# Side-chain substitutions in a minibinder against ComK

The target was competence protein ComK from Savagea.

Target sequence: MKVERILAIAPHFIGKTKSIVYTLDGTVERHETPKQLIEQFCLSSFSTKEGRKEAVKQLLGYEKKTPILIKPCEIGAFPTASSKDPNCCYIFQHPFHMKQKEQGWLTIRLLNGEEFDIKASRYSLRQQSYRLQHTLMTCRYLMREDLGSLTYSLKCDKTLSEWVK

Starting binder sequence: MLKEKSKEYLENGLPKNEEKILIAALLKAMLEIVEEGDEEMADLYFKFKAAMEKDEVTKESFKENFEAVMKFIKRKKQ

This is the structural model for those sequences.
């Protein structure tokens, strides 16, 4: 499964399945939870989910529902709820649409035409989507294309969030 | 830092690495205002972001967006 083609990961607890992975190549049921899959993807890029989250927290100041950079500057996802919430979904960097279903519930429509419902406000999800896109773009802007060597703006003695203050 | 460094940039310029960090900091400040619900700032944010992606930010465009951010902050404190 190519991580760059993943649109979203949702919990799906039926039988041995614990997640559904929506991709541009089709929908896949997995025995791993969404959180476990995110951790596996981070490990495959020589990091951990917590390491990715901590970097974004320190550099950009996003403390809750922090975007996760799976492949820096290219691939990321944001959680729709706390990671401890069994209903937490992960929505990746690709465009998506949202429609109000009822108070407190949204229908997410992915690029492949698939839909699923989440418990979130339109405002909160838009904010998380903007933060993910901003984080990815900031990474691309500040880090050079050859940053397979892991460097970002480390040559600066202050973080971006400190510069904003 | 944003205010002081922006004034220094506009008056005297900055080293290239500091210039890029400052431009990114201004965009983040704009996003923070967007998150407070300001629709006019949202339009500015996405235009500035697009210019950054193309490496087309100028001192003139920076100044316009910096002044918009400062005006918002000043209004909010009144």
């Amino acid at each position: 499964m190519k991580v760059e083609r993943i649109l979203a990961i949702a919990p799906h607890f039926i039988g041995k399945t614990k997640s559904i992975v929506y991709t541009l190549d089709g929908t896949v049921e997995r025995h791993e939870t969404p959180k476990q899959l995110i951790e596996q993807f981070c490990l495959s890029s020589f990091s951990t989910k917590e390491g990715r989250k901590e970097a974004v927290k320190q550099l950009l100041g996003y403390e809750k529902k922090t975007p996760i950079l799976i492949k820096p500057c290219e691939i990321g996802a944001f959680p729709t709820a706390s990671s401890k919430d069994p209903n937490c979904c992960y929505i990746f960097q690709h465009p998506f649409h949202m429609k109000q279903k009822e108070q407190g519930w949204l229908t997410i429509r992915l690029l492949n035409g698939e839909e699923f419902d989440i418990k979130a406000s339109r405002y909160s999800l838009r904010q998380q989507s903007y933060r993910l896109q901003h984080t990815l773009m900031t990474c691309r802007y500040l880090m050079r294309e050859d940053l397979g060597s892991l460097t970002y703006s480390l040559k600066c003695d202050k973080t971006l969030s400190e510069w904003v203050k | 830092m944003l205010k002081e460094k922006s004034k220094e940039y506009l008056e005297n310029g900055l080293p290239k690495n500091e210039e890029k960090i400052l431009i990114a900091a201004l965009l983040k400040a704009m996003l923070e205002i967007v998150e407070e619900g300001d629709e006019e700032m949202a339009d500015l944010y996405f235009k500035f972001k697009a210019a950054m992606e193309k490496d087309e930010v100028t001192k003139e465009s920076f100044k316009e967006n910096f002044e918009a951010v400062m005006k918002f902050i000043k209004r909010k404190k009144q």

All structures and effects described here were predicted, and none was measured.

## The second and third helices of the binder

The first trial placed isoleucine and lysine at binder positions Lys28 and Glu32, respectively. Lys28 had hydrogen-bonded to the backbone of target Leu60 and rested against Leu60 and Val164, while Glu32 only grazed Val164. The prediction indicated a large loss of affinity, and the starting design remained the reference. No reliable pose emerged. Isoleucine cannot donate a side-chain hydrogen bond, which may have contributed.

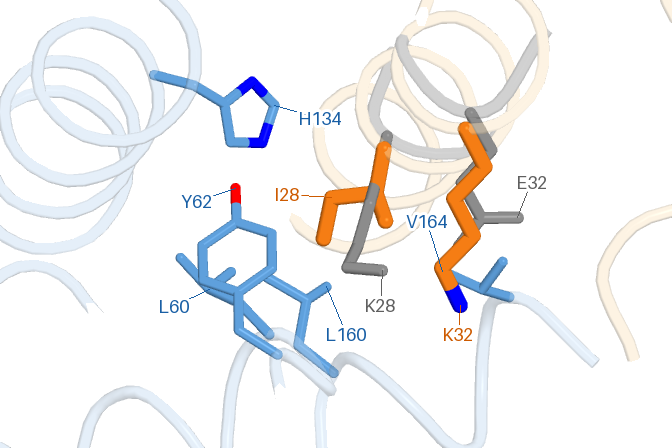
Isoleucine and lysine in place of Lys28 and Glu32 near target Leu60, His134 and Val164, with old side chains gray, new ones orange and target residues blue. These views use one predicted model apiece and draw its polar contacts as dashes; the text follows the consensus of the predictions, so the two can differ.

The next trial put tyrosine in place of Glu32 and glutamine in place of Tyr45, a third-helix residue hydrogen-bonded to target His134. On this prediction, binding would be much weaker. The complex could not be modelled with confidence, though glutamine was possibly too short to reach the histidine.

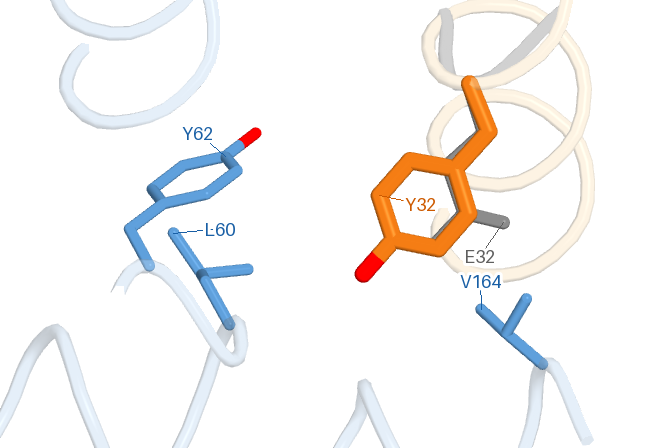
Tyrosine in place of Glu32, overlaid on the reference pose near target Leu60, Tyr62 and Val164.

Lysine was then tried in place of Tyr45, with tyrosine in place of Ile23, which had leaned on target Tyr141. This variant was predicted to bind far worse. Its position was again uncertain, and a flexible lysine may have been a poor substitute for the rigid ring beside His134.

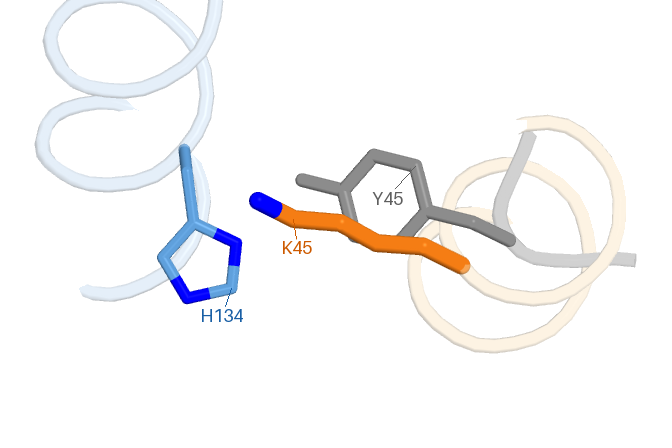
Lysine in place of Tyr45, overlaid on the reference pose beside target His134.

Phenylalanine in place of Leu27 was paired with valine in place of Lys49; the original residues lay against target His134 and Met137, respectively. Predicted engagement fell sharply. Phe27 reached both target residues, but Val49 scarcely met Met137, and binder Tyr45 lost its hydrogen bond. Valine was probably too short for the site, and its branching suits helices poorly.

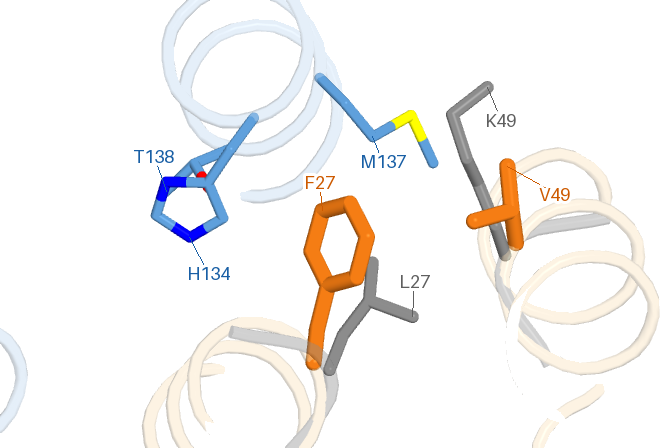
Phenylalanine and valine in place of Leu27 and Lys49, with target His134, Met137 and Thr138.

## Contacts along the second helix

Leucine was introduced in place of both Ala24 and Glu35. The alanine had nestled against target Leu142 and Leu160. The glutamate had touched target Gln127, formed a salt bridge with Arg131 and hydrogen-bonded to Tyr123 through the backbone. The expected effect was to weaken binding greatly. Leu24 met target Thr138, Tyr141 and Leu142, while Leu35 lay against Gln127 and Tyr130 without the polar bonds. Binder Lys20 and Tyr45 lost hydrogen bonds, and Ile23 left target Tyr141, suggesting that extra bulk had displaced the helix.

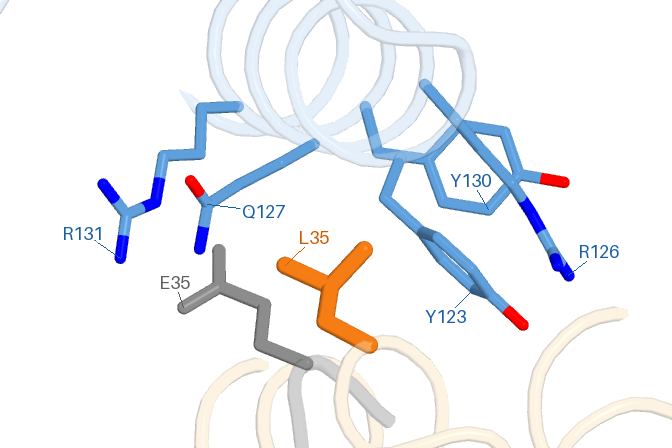
Leucine in place of Glu35, with target Tyr123, Gln127, Tyr130 and Arg131.

Another trial put leucine in place of Glu18, which touched target Trp163, and of Ala29, which brushed target Val164. The resulting binder was predicted to bind less well. Leu29 reached target Leu160 and Trp163, whereas Leu18 made no lasting contact. The added hydrophobic packing apparently did not compensate for losing the glutamate.

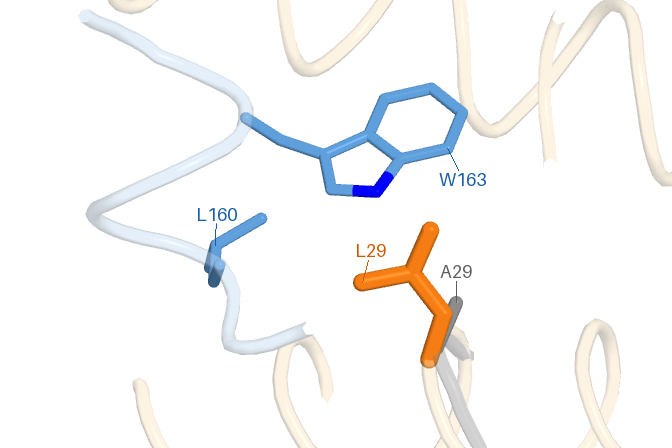
Leucine in place of Ala29, with target Leu160 and Trp163.

Alanine in place of Glu18 was combined with leucine in place of Glu35, changing the binder's partners for target Trp163 and Arg131. The model signalled a large loss of predicted affinity and offered no dependable pose. Both variants carrying Leu35 had now fared much worse, consistent with a need for negative charge opposite Arg131.

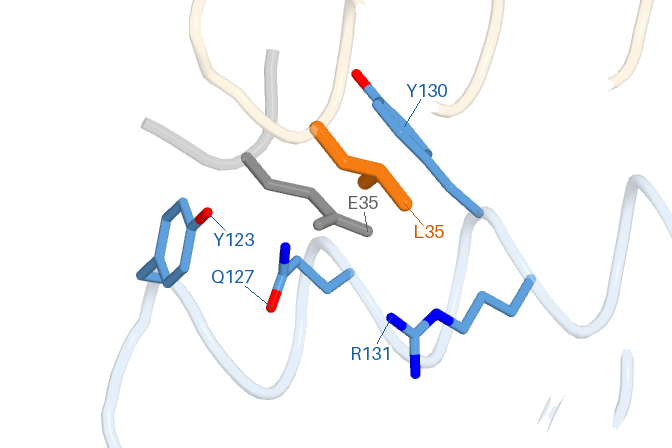
Leucine in place of Glu35, near target Tyr123, Gln127 and Arg131.

Leucine in place of Ala29, beside target Val164, was next paired with asparagine in place of Lys28, the hydrogen-bond donor to target Leu60. By prediction, binding would be about the same, and the reference was retained. Asn28 hydrogen-bonded to target His134, and Leu29 again met Leu160 and Trp163. Position 28 thus seemed able to accept another polar residue, although gains and losses may have cancelled.

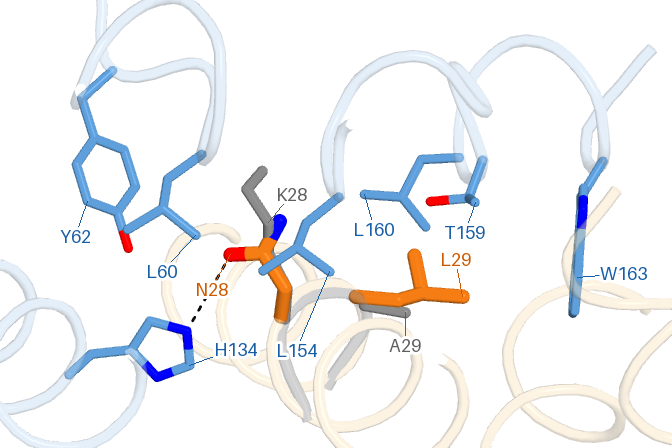
Asparagine and leucine in place of Lys28 and Ala29, with target Leu60, His134, Leu160 and Trp163.

## The first helix and the flanks of the interface

Tryptophan in place of Lys5 accompanied tyrosine in place of Lys49. These lysines had rested on target Trp163 and Met137, respectively. The variant was expected to bind far worse. No trustworthy pose was obtained, so crowding by the rings remained only a conjecture.

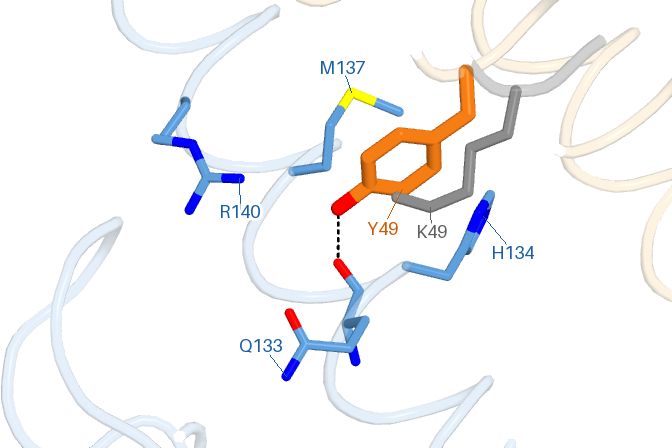
Tyrosine in place of Lys49, near target Gln133, Met137 and Arg140.

Phenylalanine was also tried in place of Lys5, with glutamine in place of Lys20, which had lain against target Tyr141 and hydrogen-bonded to its backbone. Computed engagement was greatly reduced. Without a credible pose, contacts could not explain the result, but neither aromatic residue at position 5 had been tolerated in its pairing.

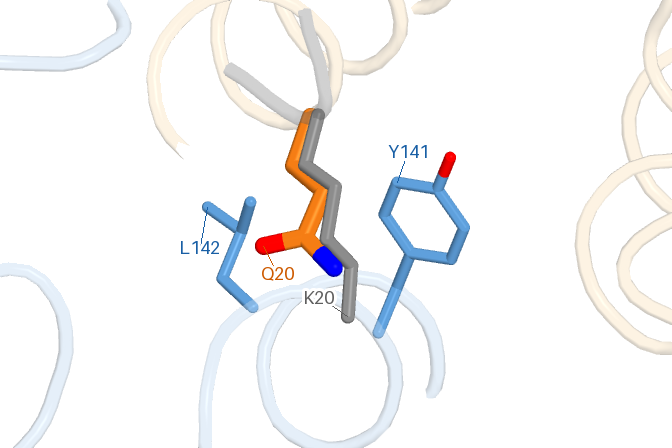
Glutamine in place of Lys20, overlaid on the reference pose beside target Tyr141 and Leu142.

## The surface around target Tyr130 and Met137

Phenylalanine in place of Leu27, next to target His134, was combined with glutamate in place of Ala42, which had no persistent target contact. The predicted effect was to strengthen binding, and this variant became the reference. Glu42 formed a salt bridge with target Arg126 and both hydrogen-bonded to and lay against Tyr130. Phe27 spanned His134 and Met137 as before, and binder Lys28 gained contact with target Tyr62 and His134. Since Phe27 had also appeared in a much poorer variant, the new charge pair was the likelier explanation, though it was not tested alone.

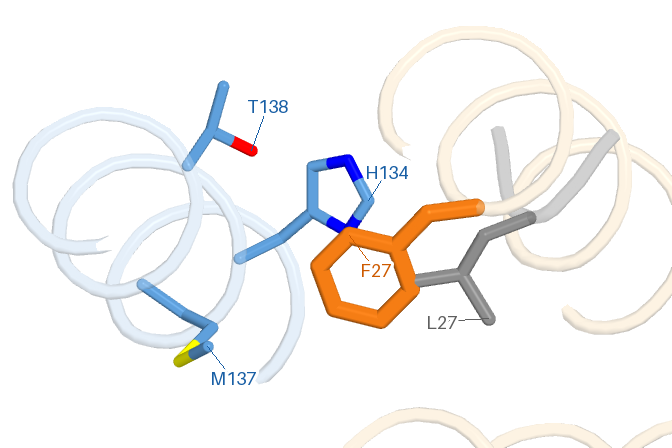
Phenylalanine in place of Leu27, with target His134, Met137 and Thr138.

Aspartate in place of Glu42, the partner of target Arg126 and Tyr130, came with tryptophan in place of Met52, which covered target Met137 and Tyr141. As modelled, this binder would bind much worse than the new reference. Its placement was unresolved. Aspartate keeps the charge but may have lacked the reach, and tryptophan may have been too bulky.

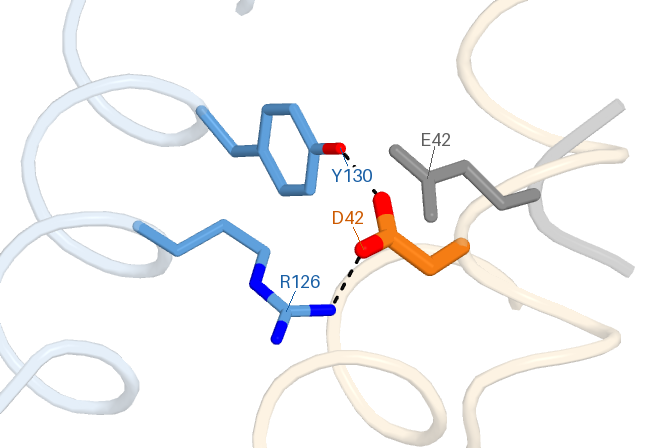
Aspartate in place of Glu42, near target Arg126 and Tyr130.

Valine was put in place of both Leu31 and Phe46. Each had contacted target Tyr130, and Leu31 also met Arg131 and His134. The calculation pointed to a steep drop in predicted affinity. Val31 kept Tyr130 and His134, but Val46 held no stable contact. The pose shifted, breaking the hydrogen bonds of binder Leu2 to target Trp163 and binder Lys28 to target Leu60. The smaller side chains probably left the surface around Tyr130 underfilled.

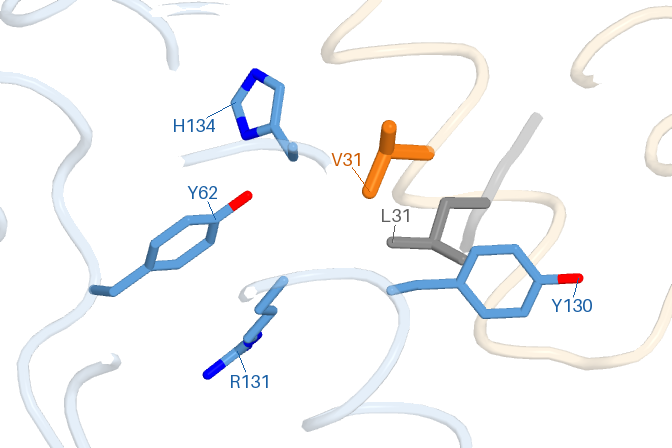
Valine in place of Leu31, with target Tyr62, Tyr130, Arg131 and His134.

Leucine in place of Phe27, which bridged target His134 and Met137, was tried with arginine in place of Tyr45, which touched and hydrogen-bonded to His134. On this prediction, binding would be far weaker. No convincing pose was found. As leucine merely restored the starting residue, the loss of the tyrosine seemed the likelier cause.

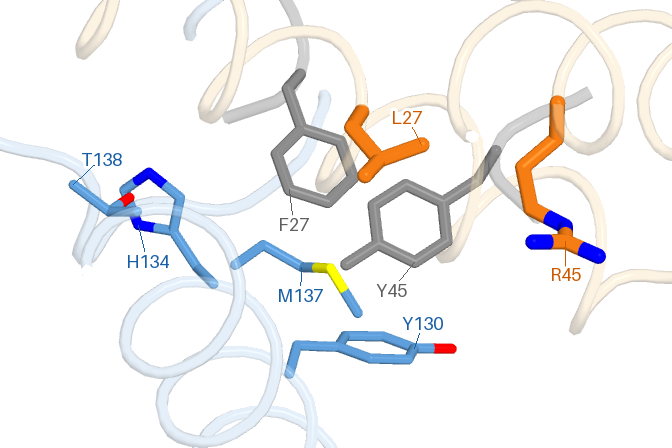
Leucine and arginine in place of Phe27 and Tyr45, near target Tyr130, His134 and Met137.

Leucine in place of Phe27 was then paired with methionine in place of Lys49, which lay on target Met137 with its positive charge close to target Arg140. This variant was predicted to bind better, and it became the reference. Leu27 kept only His134, while Met49 preserved the Met137 contact and binder Glu35 gained a hydrogen bond to target Gln127. Methionine plausibly retained lysine's slender reach without the repulsion, which would also fit the poor results with short valine and bulky tyrosine.

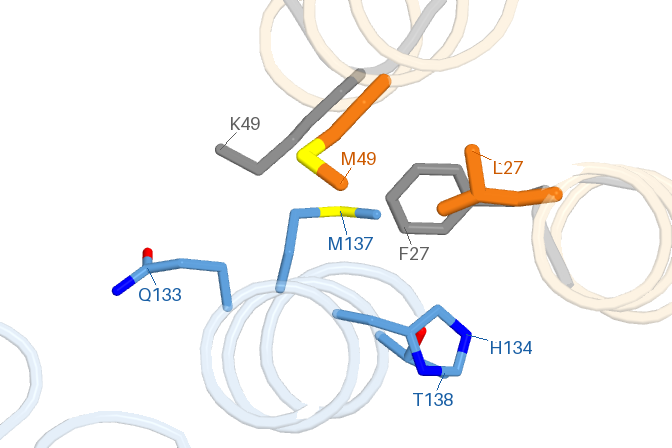
Leucine and methionine in place of Phe27 and Lys49, with target Gln133, His134 and Met137.

## The resulting interface

That variant was the best overall. It carried glutamate in place of Ala42 and methionine in place of Lys49, had a confidently modelled interface, and was predicted to bind far better than the starting design.

Final binder sequence: MLKEKSKEYLENGLPKNEEKILIAALLKAMLEIVEEGDEEMEDLYFKFMAAMEKDEVTKESFKENFEAVMKFIKRKKQ

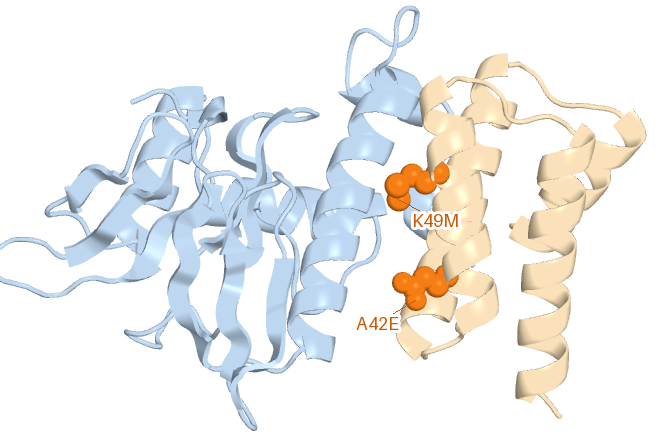
The final complex, with the target pale blue, the binder pale orange and the side chains that differ from the start as orange spheres.

The predictions favored a hydrophobic binder face with charges matched to the target's arginines. Target Trp163 and Val164 were held by the binder's amino terminus and second helix, including Leu2, Glu18, Ile21, Leu22 and Ala25. Binder Leu27, Leu31, Val34 and Phe46 covered target Tyr130 and His134, while Lys20, Ile23 and Met52 met target Tyr141. Binder glutamates at 35, 42 and 53 paired with target Arg131, Arg126 and Arg140, respectively. Position 49 appeared to need a long, uncharged side chain, position 28 a polar one and position 24 a small one.

Because substitutions came in pairs, individual preferences remained inferences. The predictions disfavored aromatic residues at binder positions 5, 49 and 52, shorter side chains at 31, 42, 46 and 49, and replacement of Glu18, Lys20, Glu35 or Tyr45.